The target is a phage gp6-like head-tail connector protein from Brevibacillus, or possibly one domain of it. The site is largely helical, with nonpolar side chains lying among polar and charged ones. The binder is a helical miniprotein of 65 residues.

Target sequence: MLTTLEKAKQMLGMRGSIVNDTLLLPYITVASQQIEAYCKRKFRKQDYTEYHDGGRHTINLLHLPIHDIHHVKGPSGSLSYKLLKSQGSIYCPYGFPAGKHGIEITYNGGYVLPGEATEDKPQTLPEAIEMACILLVKDLLHESTRVQGIESERLDVMHVKYRQEKKATASHLPLHVVALLSPYVSRWV

Starting binder: SEEVDEEDVREFREAVRFLLESRPELAEEIIEAIVEEIQKYPEDVRRKLLEALREEIEEFERSRQ

This is the structural model for those sequences.
Amino acid sequence: MLTTLEKAKQMLGMRGSIVNDTLLLPYITVASQQIEAYCKRKFRKQDYTEYHDGGRHTINLLHLPIHDIHHVKGPSGSLSYKLLKSQGSIYCPYGFPAGKHGIEITYNGGYVLPGEATEDKPQTLPEAIEMACILLVKDLLHESTRVQGIESERLDVMHVKYRQEKKATASHLPLHVVALLSPYVSRWV
Amino acid sequence: SEEVDEEDVREFREAVRFLLESRPELAEEIIEAIVEEIQKYPEDVRRKLLEALREEIEEFERSRQ
Repeated sequence: MLTTLEKAKQMLGMRGSIVNDTLLLPYITVASQQIEAYCKRKFRKQDYTEYHDGGRHTINLLHLPIHDIHHVKGPSGSLSYKLLKSQGSIYCPYGFPAGKHGIEITYNGGYVLPGEATEDKPQTLPEAIEMACILLVKDLLHESTRVQGIESERLDVMHVKYRQEKKATASHLPLHVVALLSPYVSRWV
Repeated sequence: SEEVDEEDVREFREAVRFLLESRPELAEEIIEAIVEEIQKYPEDVRRKLLEALREEIEEFERSRQ
């Protein structure tokens, strides 16, 4: 999750209780998954394995920032490379060996999430991404309330029609959420 | 650590149903993440929420077949 239950309750002005925790858990979970789907990358700091085409001098990695490269392998074994951390890439002056998906890179990338932070491993997830998650939760809660309000006033034809229209809609993020995420969207996928 | 009553479970079910219907392409990711977070709750709360989630998953799958 790209925020915690406690942080979301605080930022949304909700009182802490198990009732609010059971309500917010699904919304934070979906908001986090939607943001990662929109950005076409994961934010959690962990080990990732990617397969890239060879024959180029530079390979751009997906799950930024890059902390450590565990290995780079070609068809014949380990390959030499230079890590360009500020660019999120690896470089080979002679080019990587040719072959479709022939280069395997295992590396540690991403951010320490709010719920995974400790005294020795503080949060590194940008505040903009956490704020985007909280704002998306607010928007999802508002969307849910609007559906319930319609159902409360008119339970028959209007409710059925409104739900059918929403089912046909692809997932789109609100513009104010997109603005916060723009610097973190993957360009390479 | 506090108990969940029948209204809390109903609100949870409604939230899950709304989110699965609104974002069906993320259904597997949603379910896995909810299950993971529920593991942090006391056993009696965890049992109630997992049962509610299982019921909503079954209803969701029937509506898609």

None of these binders has been made or tested, so every structure and outcome is a computed prediction.

## Design 1: positions 12 and 15

Q: In the binder's first helix, Phe12 rests on target Thr22 and Pro26, and Ala15 on Tyr27. Is the starting binder improved by F12Q/A15N?

A: It appears not; predicted binding worsens. No reliable pose emerges. Polar amides may suit these nonpolar contacts poorly, though neither replacement can be blamed individually.

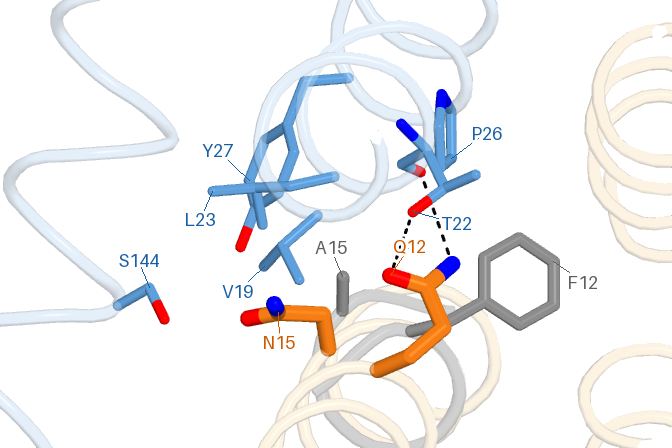
F12Q/A15N near target Thr22, Pro26 and Tyr27, with old side chains gray, new ones orange and target residues blue. The close-ups each come from a single predicted structure, whose polar contacts are dashed; the text counts only contacts that most of the models share.

## Design 2: positions 16 and 37

Q: Binder Val16 touches target Pro26, while Glu37, in the second helix, touches Met1 and Leu25. Does V16I/E37D make a better or a worse binder?

A: A worse one, by prediction. The model cannot place it with confidence. Isoleucine adds bulk and aspartate shortens the side chain's reach, and either could disturb the fit.

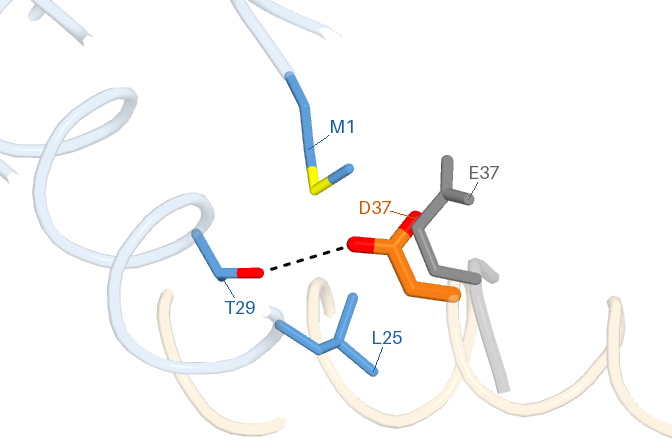
E37D beside target Met1, Leu25 and Thr29.

## Design 3: positions 30 and 34

Q: In the second helix, binder Ile30 meets target Val30, and Ile34 meets Pro26 and Thr29. Is the I30L/I34Y variant a poorer binder than the best design so far?

A: No, it is predicted to be about equivalent. It docks differently, however. Tyr34 hydrogen-bonds to the backbone of target His176 and lies against that residue, Ala179 and Leu180, while Leu30 only grazes Leu180. A similar outcome can hide a different interface. The starting design stays.

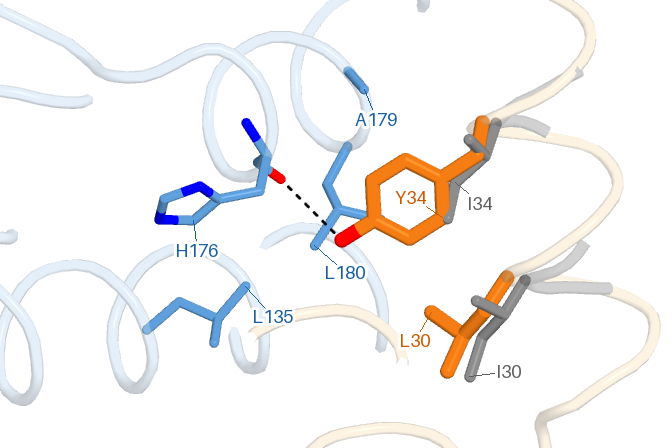
I30L/I34Y near target His176, Ala179 and Leu180, with the old binder laid onto the new pose.

## Design 4: position 34

Q: Would I34F, replacing the binder isoleucine that sits on target Pro26 and Thr29, be a gain or a loss?

A: A predicted loss. No dependable pose is found, so contacts offer no explanation. The rigid ring may be hard to accommodate in this setting.

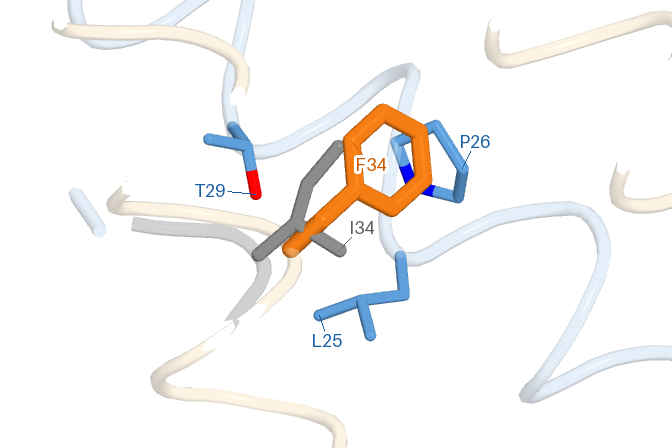
I34F near target Leu25, Pro26 and Thr29, with the variant laid onto the earlier pose.

## Design 5: position 15

Q: Suppose we introduce A15M, where binder Ala15 touches target Tyr27. What happens to binding?

A: Predicted binding stays about level. Met15 reaches target Val19 and Leu23 as well as Tyr27, and the pose shifts. Binder Glu11 and Phe12 gain contacts, while Asp8 loses Val19 and Leu49 loses Thr22. These changes may cancel, and the starting design remains the best so far.

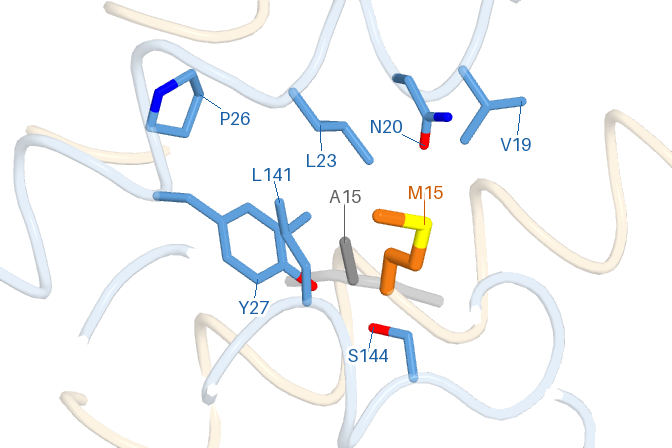
A15M among target Val19, Leu23 and Tyr27.

## Design 6: position 37

Q: Binder Glu37 lies against target Met1 and Leu25. How does E37Q affect recognition of the target?

A: Recognition looks essentially the same in the model. Gln37 touches target Asp21, Thr22 and Leu25. Removing the charge while keeping a polar tip seems to offer little, and the replacement is not kept.

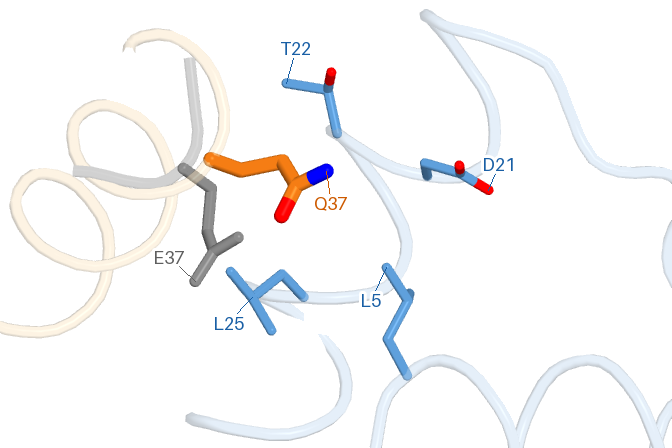
E37Q near target Asp21, Thr22 and Leu25, with the old binder laid onto the new pose.

## Design 7: positions 15 and 34

Q: Binder Ala15 contacts target Tyr27, and Ile34 contacts Pro26 and Thr29. Is the binder improved by A15H/I34F?

A: It appears so, and the predicted gain is large. His15 lies against target Leu23 and Tyr27 and hydrogen-bonds to Tyr27 and Ser144. Phe34 settles on Leu23 and Pro26.

Histidine offers both a flat ring and polar nitrogens, so it may anchor the helix in a way methionine cannot. Since I34F alone did worse, the gain probably comes from His15 or from the pairing. Both replacements are carried forward.

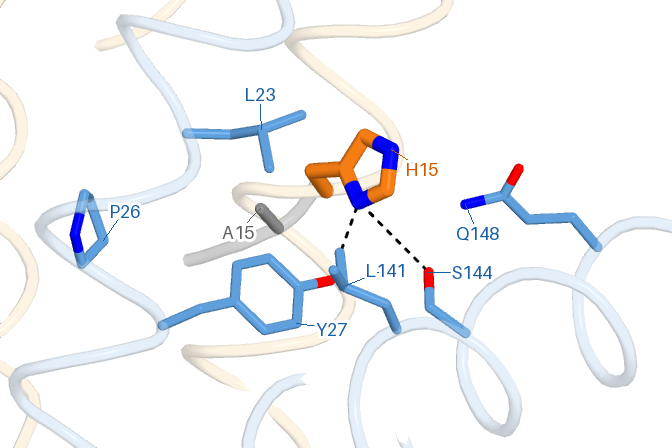
A15H beside target Leu23, Tyr27 and Ser144.

## Design 8: position 14

Q: In the new best design, binder Glu14 in the first helix touches target Gln148. Does E14G make a better or a worse binder?

A: A better one, by prediction. Gly14 only brushes target Ser144 and Gln148, but binder Phe18 gains contact with Leu140. Glycine usually costs helix stability, yet here losing the side chain may let the helix sit more snugly. E14G is kept.

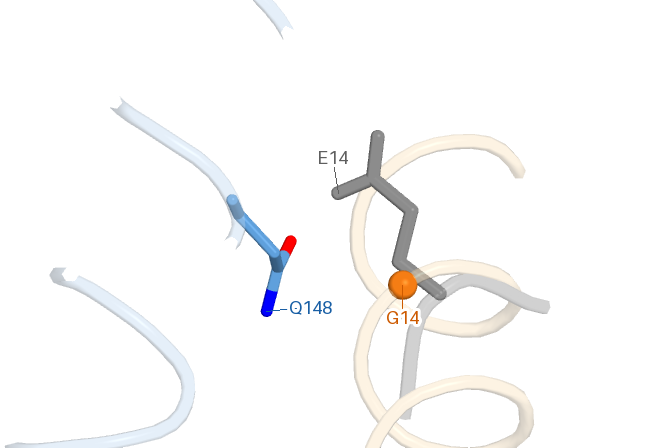
E14G next to target Gln148.

## Design 9: position 37

Q: Binder Glu37 now rests on target Thr22 and Leu25. Is the E37M variant a poorer binder than the best design so far?

A: No, it is predicted to bind better. Met37 keeps those contacts and adds target Leu5. A flexible, nonpolar side chain probably suits these leucines better than the polar tip of glutamate or glutamine. The gain comes despite binder Arg17 now lying near the like charge of target Arg163. E37M is carried forward.

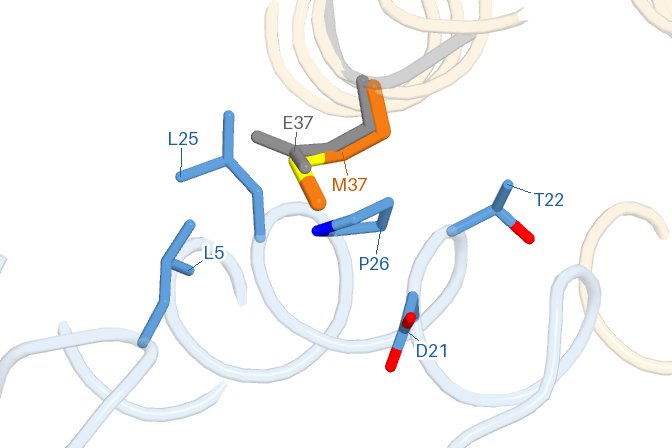
E37M among target Leu5, Thr22 and Leu25.

## Design 10: position 33

Q: Binder Ala33, in the second helix, sits against target Leu25 and Pro26. Would A33Q be a gain or a loss?

A: A large predicted loss. Gln33 retains both contacts and adds target Thr29, so more contact need not mean a better fit. The longer side chain may crowd a spot where the helices approach closely.

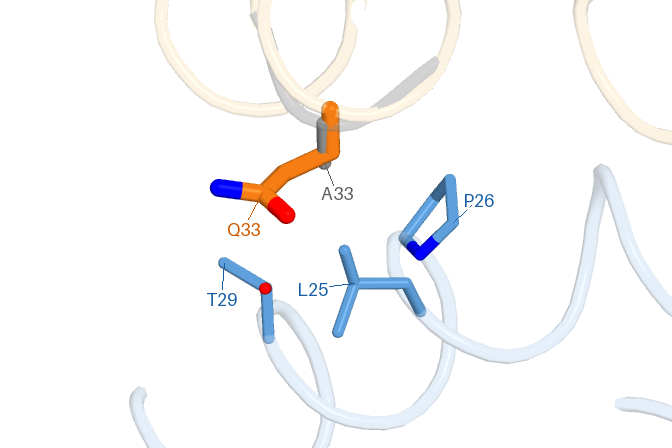
A33Q against target Leu25, Pro26 and Thr29.

## Design 11: position 36

Q: Suppose we introduce E36A, where Glu36 of the binder's second helix touches target Leu25. What happens to binding?

A: It is expected to stay about the same. Ala36 hardly reaches Leu25, which suggests that this contact contributes little. Glu36 stays.

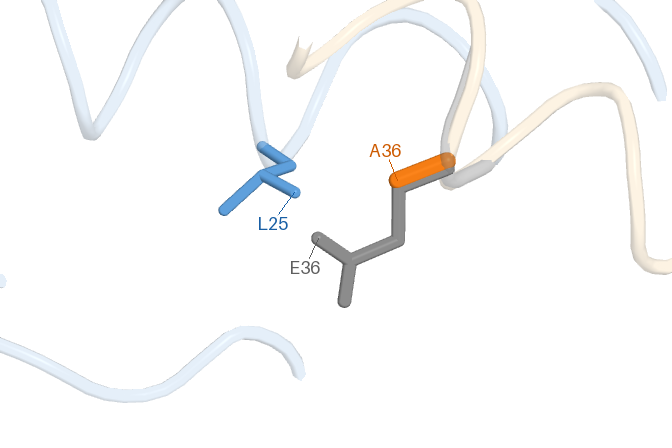
E36A beside target Leu25.

## Design 12: position 45

Q: Binder Val45, in the third helix, contacts target Ile18. How does V45W affect recognition?

A: Predicted recognition suffers badly. Trp45 lies on target Val19 instead, and binder Val4 also loses Ile18. A new hydrogen bond from binder Tyr41 to target Thr22 does not make up the difference. The bulky ring probably disrupts the packing around Ile18.

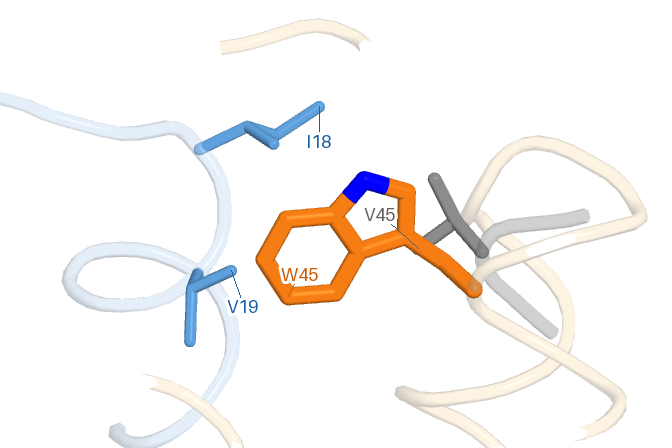
V45W near target Ile18 and Val19.

## Design 13: positions 15 and 37

Q: Binder His15 touches target Leu23 and Tyr27 and hydrogen-bonds to Tyr27 and Ser144, while Met37 touches Leu5, Thr22 and Leu25. Is the binder improved by H15A/M37E, which restores both starting residues?

A: It appears not; predicted binding worsens sharply. Ala15 keeps only Leu23. Glu37 trades Leu5 for the like-charged Asp21, and binder Glu21 loses its salt bridge to target Arg163. The drop is larger than the earlier gain from E37M, which suggests that His15 matters too.

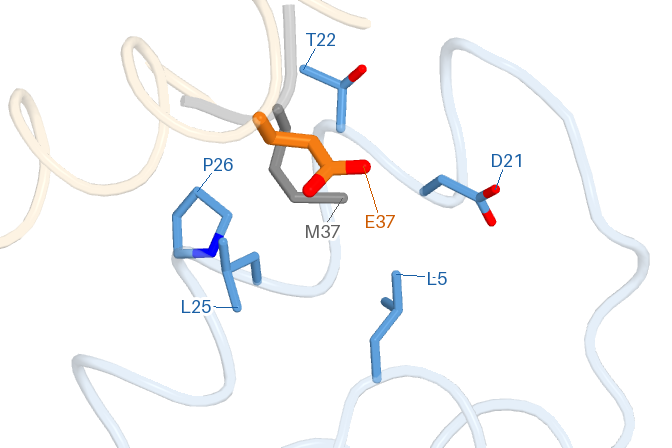
M37E near target Leu5, Asp21, Thr22 and Leu25.

## Design 14: position 33

Q: Binder Ala33 nestles against target Leu25 and Pro26. Does A33F make a better or a worse binder?

A: A far worse one, by prediction. Phe33 adds contacts with target Met1 and Thr29, while binder Glu36 loses Leu25. A polar and a nonpolar replacement have both fared badly here, so size is the likely problem.

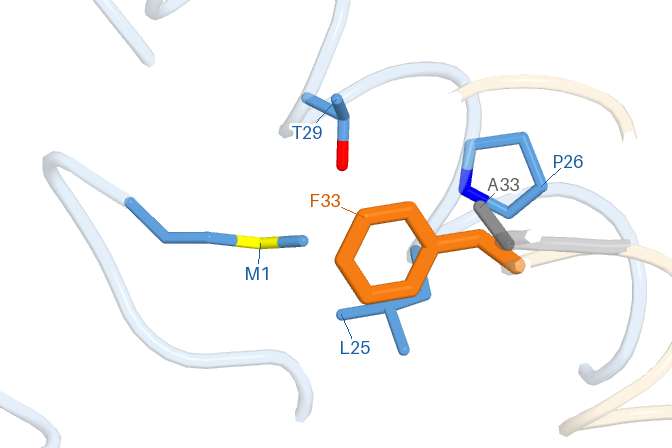
A33F among target Met1, Leu25, Pro26 and Thr29.

## Design 15: positions 18 and 49

Q: Binder Phe18, in the first helix, spans target Tyr27, Leu140, Glu143, Ser144 and Val147. Leu49, in the third, just skims Ile18 and Thr22. Is the F18L/L49Y variant a poorer binder than the best design so far?

A: Yes, it is predicted to be much poorer. Leu18 retains only Ser144, Tyr49 scarcely meets Ile18, and binder Val4 loses Ile18. Losing the ring's broad contact is a plausible cause, but Tyr49 may share the responsibility.

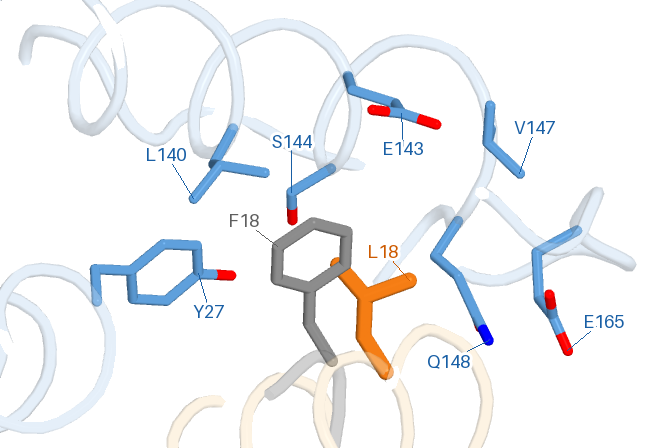
F18L near target Tyr27, Leu140, Glu143, Ser144 and Val147.

## Design 16: position 23

Q: Arg23, in a binder loop, touches target Gln34 and hydrogen-bonds to the backbone of Ala170. Would R23V be a gain or a loss?

A: Neither, as modelled. Val23 makes only glancing contact with target Val30 and Gln34, and binder Leu19 loses Val30. The hydrogen bond seems dispensable, perhaps because water competes for it. Arg23 stays.

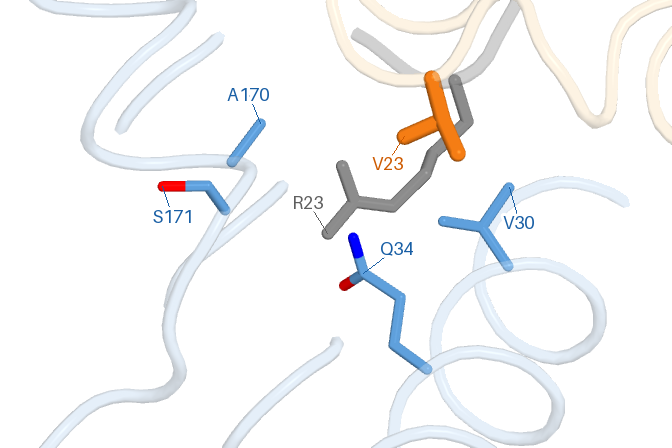
R23V near target Val30, Gln34 and Ala170.

## Design 17: position 36

Q: Suppose we introduce E36Q, where binder Glu36 leans on target Leu25. What happens to binding?

A: Predicted binding hardly moves. Gln36 keeps the Leu25 contact. As with alanine, removing the charge seems unimportant, and the replacement is not kept.

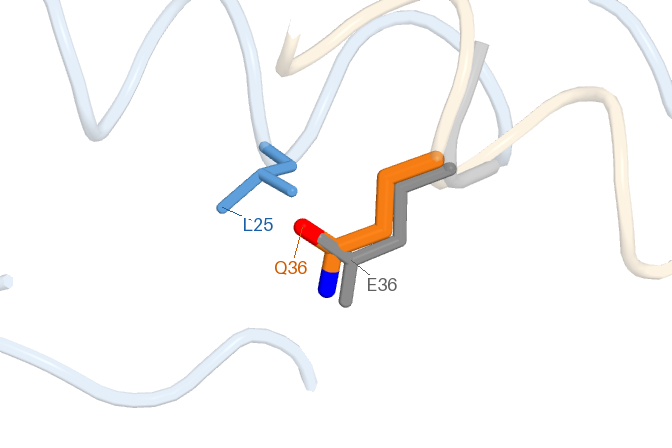
E36Q beside target Leu25.

## What this target wants

The best design overall is Design 9, which carries E14G/A15H/I34F/E37M. It is predicted to bind far better than the starting binder, and its interface is modelled with confidence.

Final sequence: SEEVDEEDVREFRGHVRFLLESRPELAEEIIEAFVEMIQKYPEDVRRKLLEALREEIEEFERSRQ

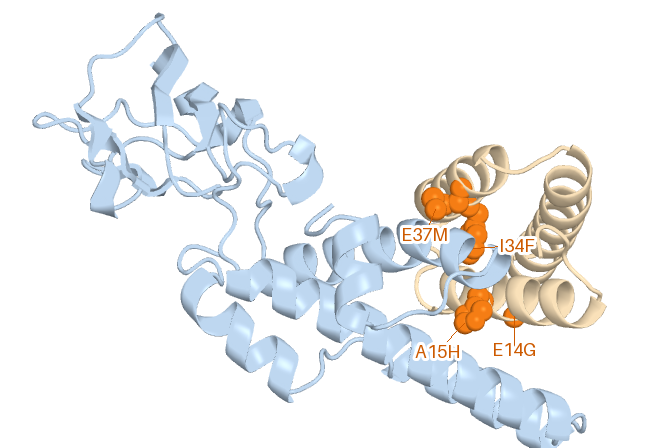
The final complex, with the target pale blue, the binder pale orange and the side chains that differ from the start as orange spheres.

On the binder's first helix, the predictions favor histidine at 15, where it can both pack and hydrogen-bond around target Tyr27 and Ser144. They prefer glycine to glutamate at 14. They also support keeping the aromatic ring at 18, although it was only replaced alongside another residue. Binder Leu19 and Ile30 add nonpolar contact with target Val30.

On the second helix, the predictions favor a small residue at 33, against target Leu25 and Pro26, and a flexible nonpolar one at 37, reaching Leu5. Phenylalanine at 34 fits against Leu23 and Pro26, but is favored only in company with His15. On the third helix, compact Val45 suits target Ile18. Binder positions 23 and 36 tolerate the replacements tried.

The predictions argue against bulk at 33 or 45, against giving up His15 and Met37 together, and against assuming that extra contacts make a better binder.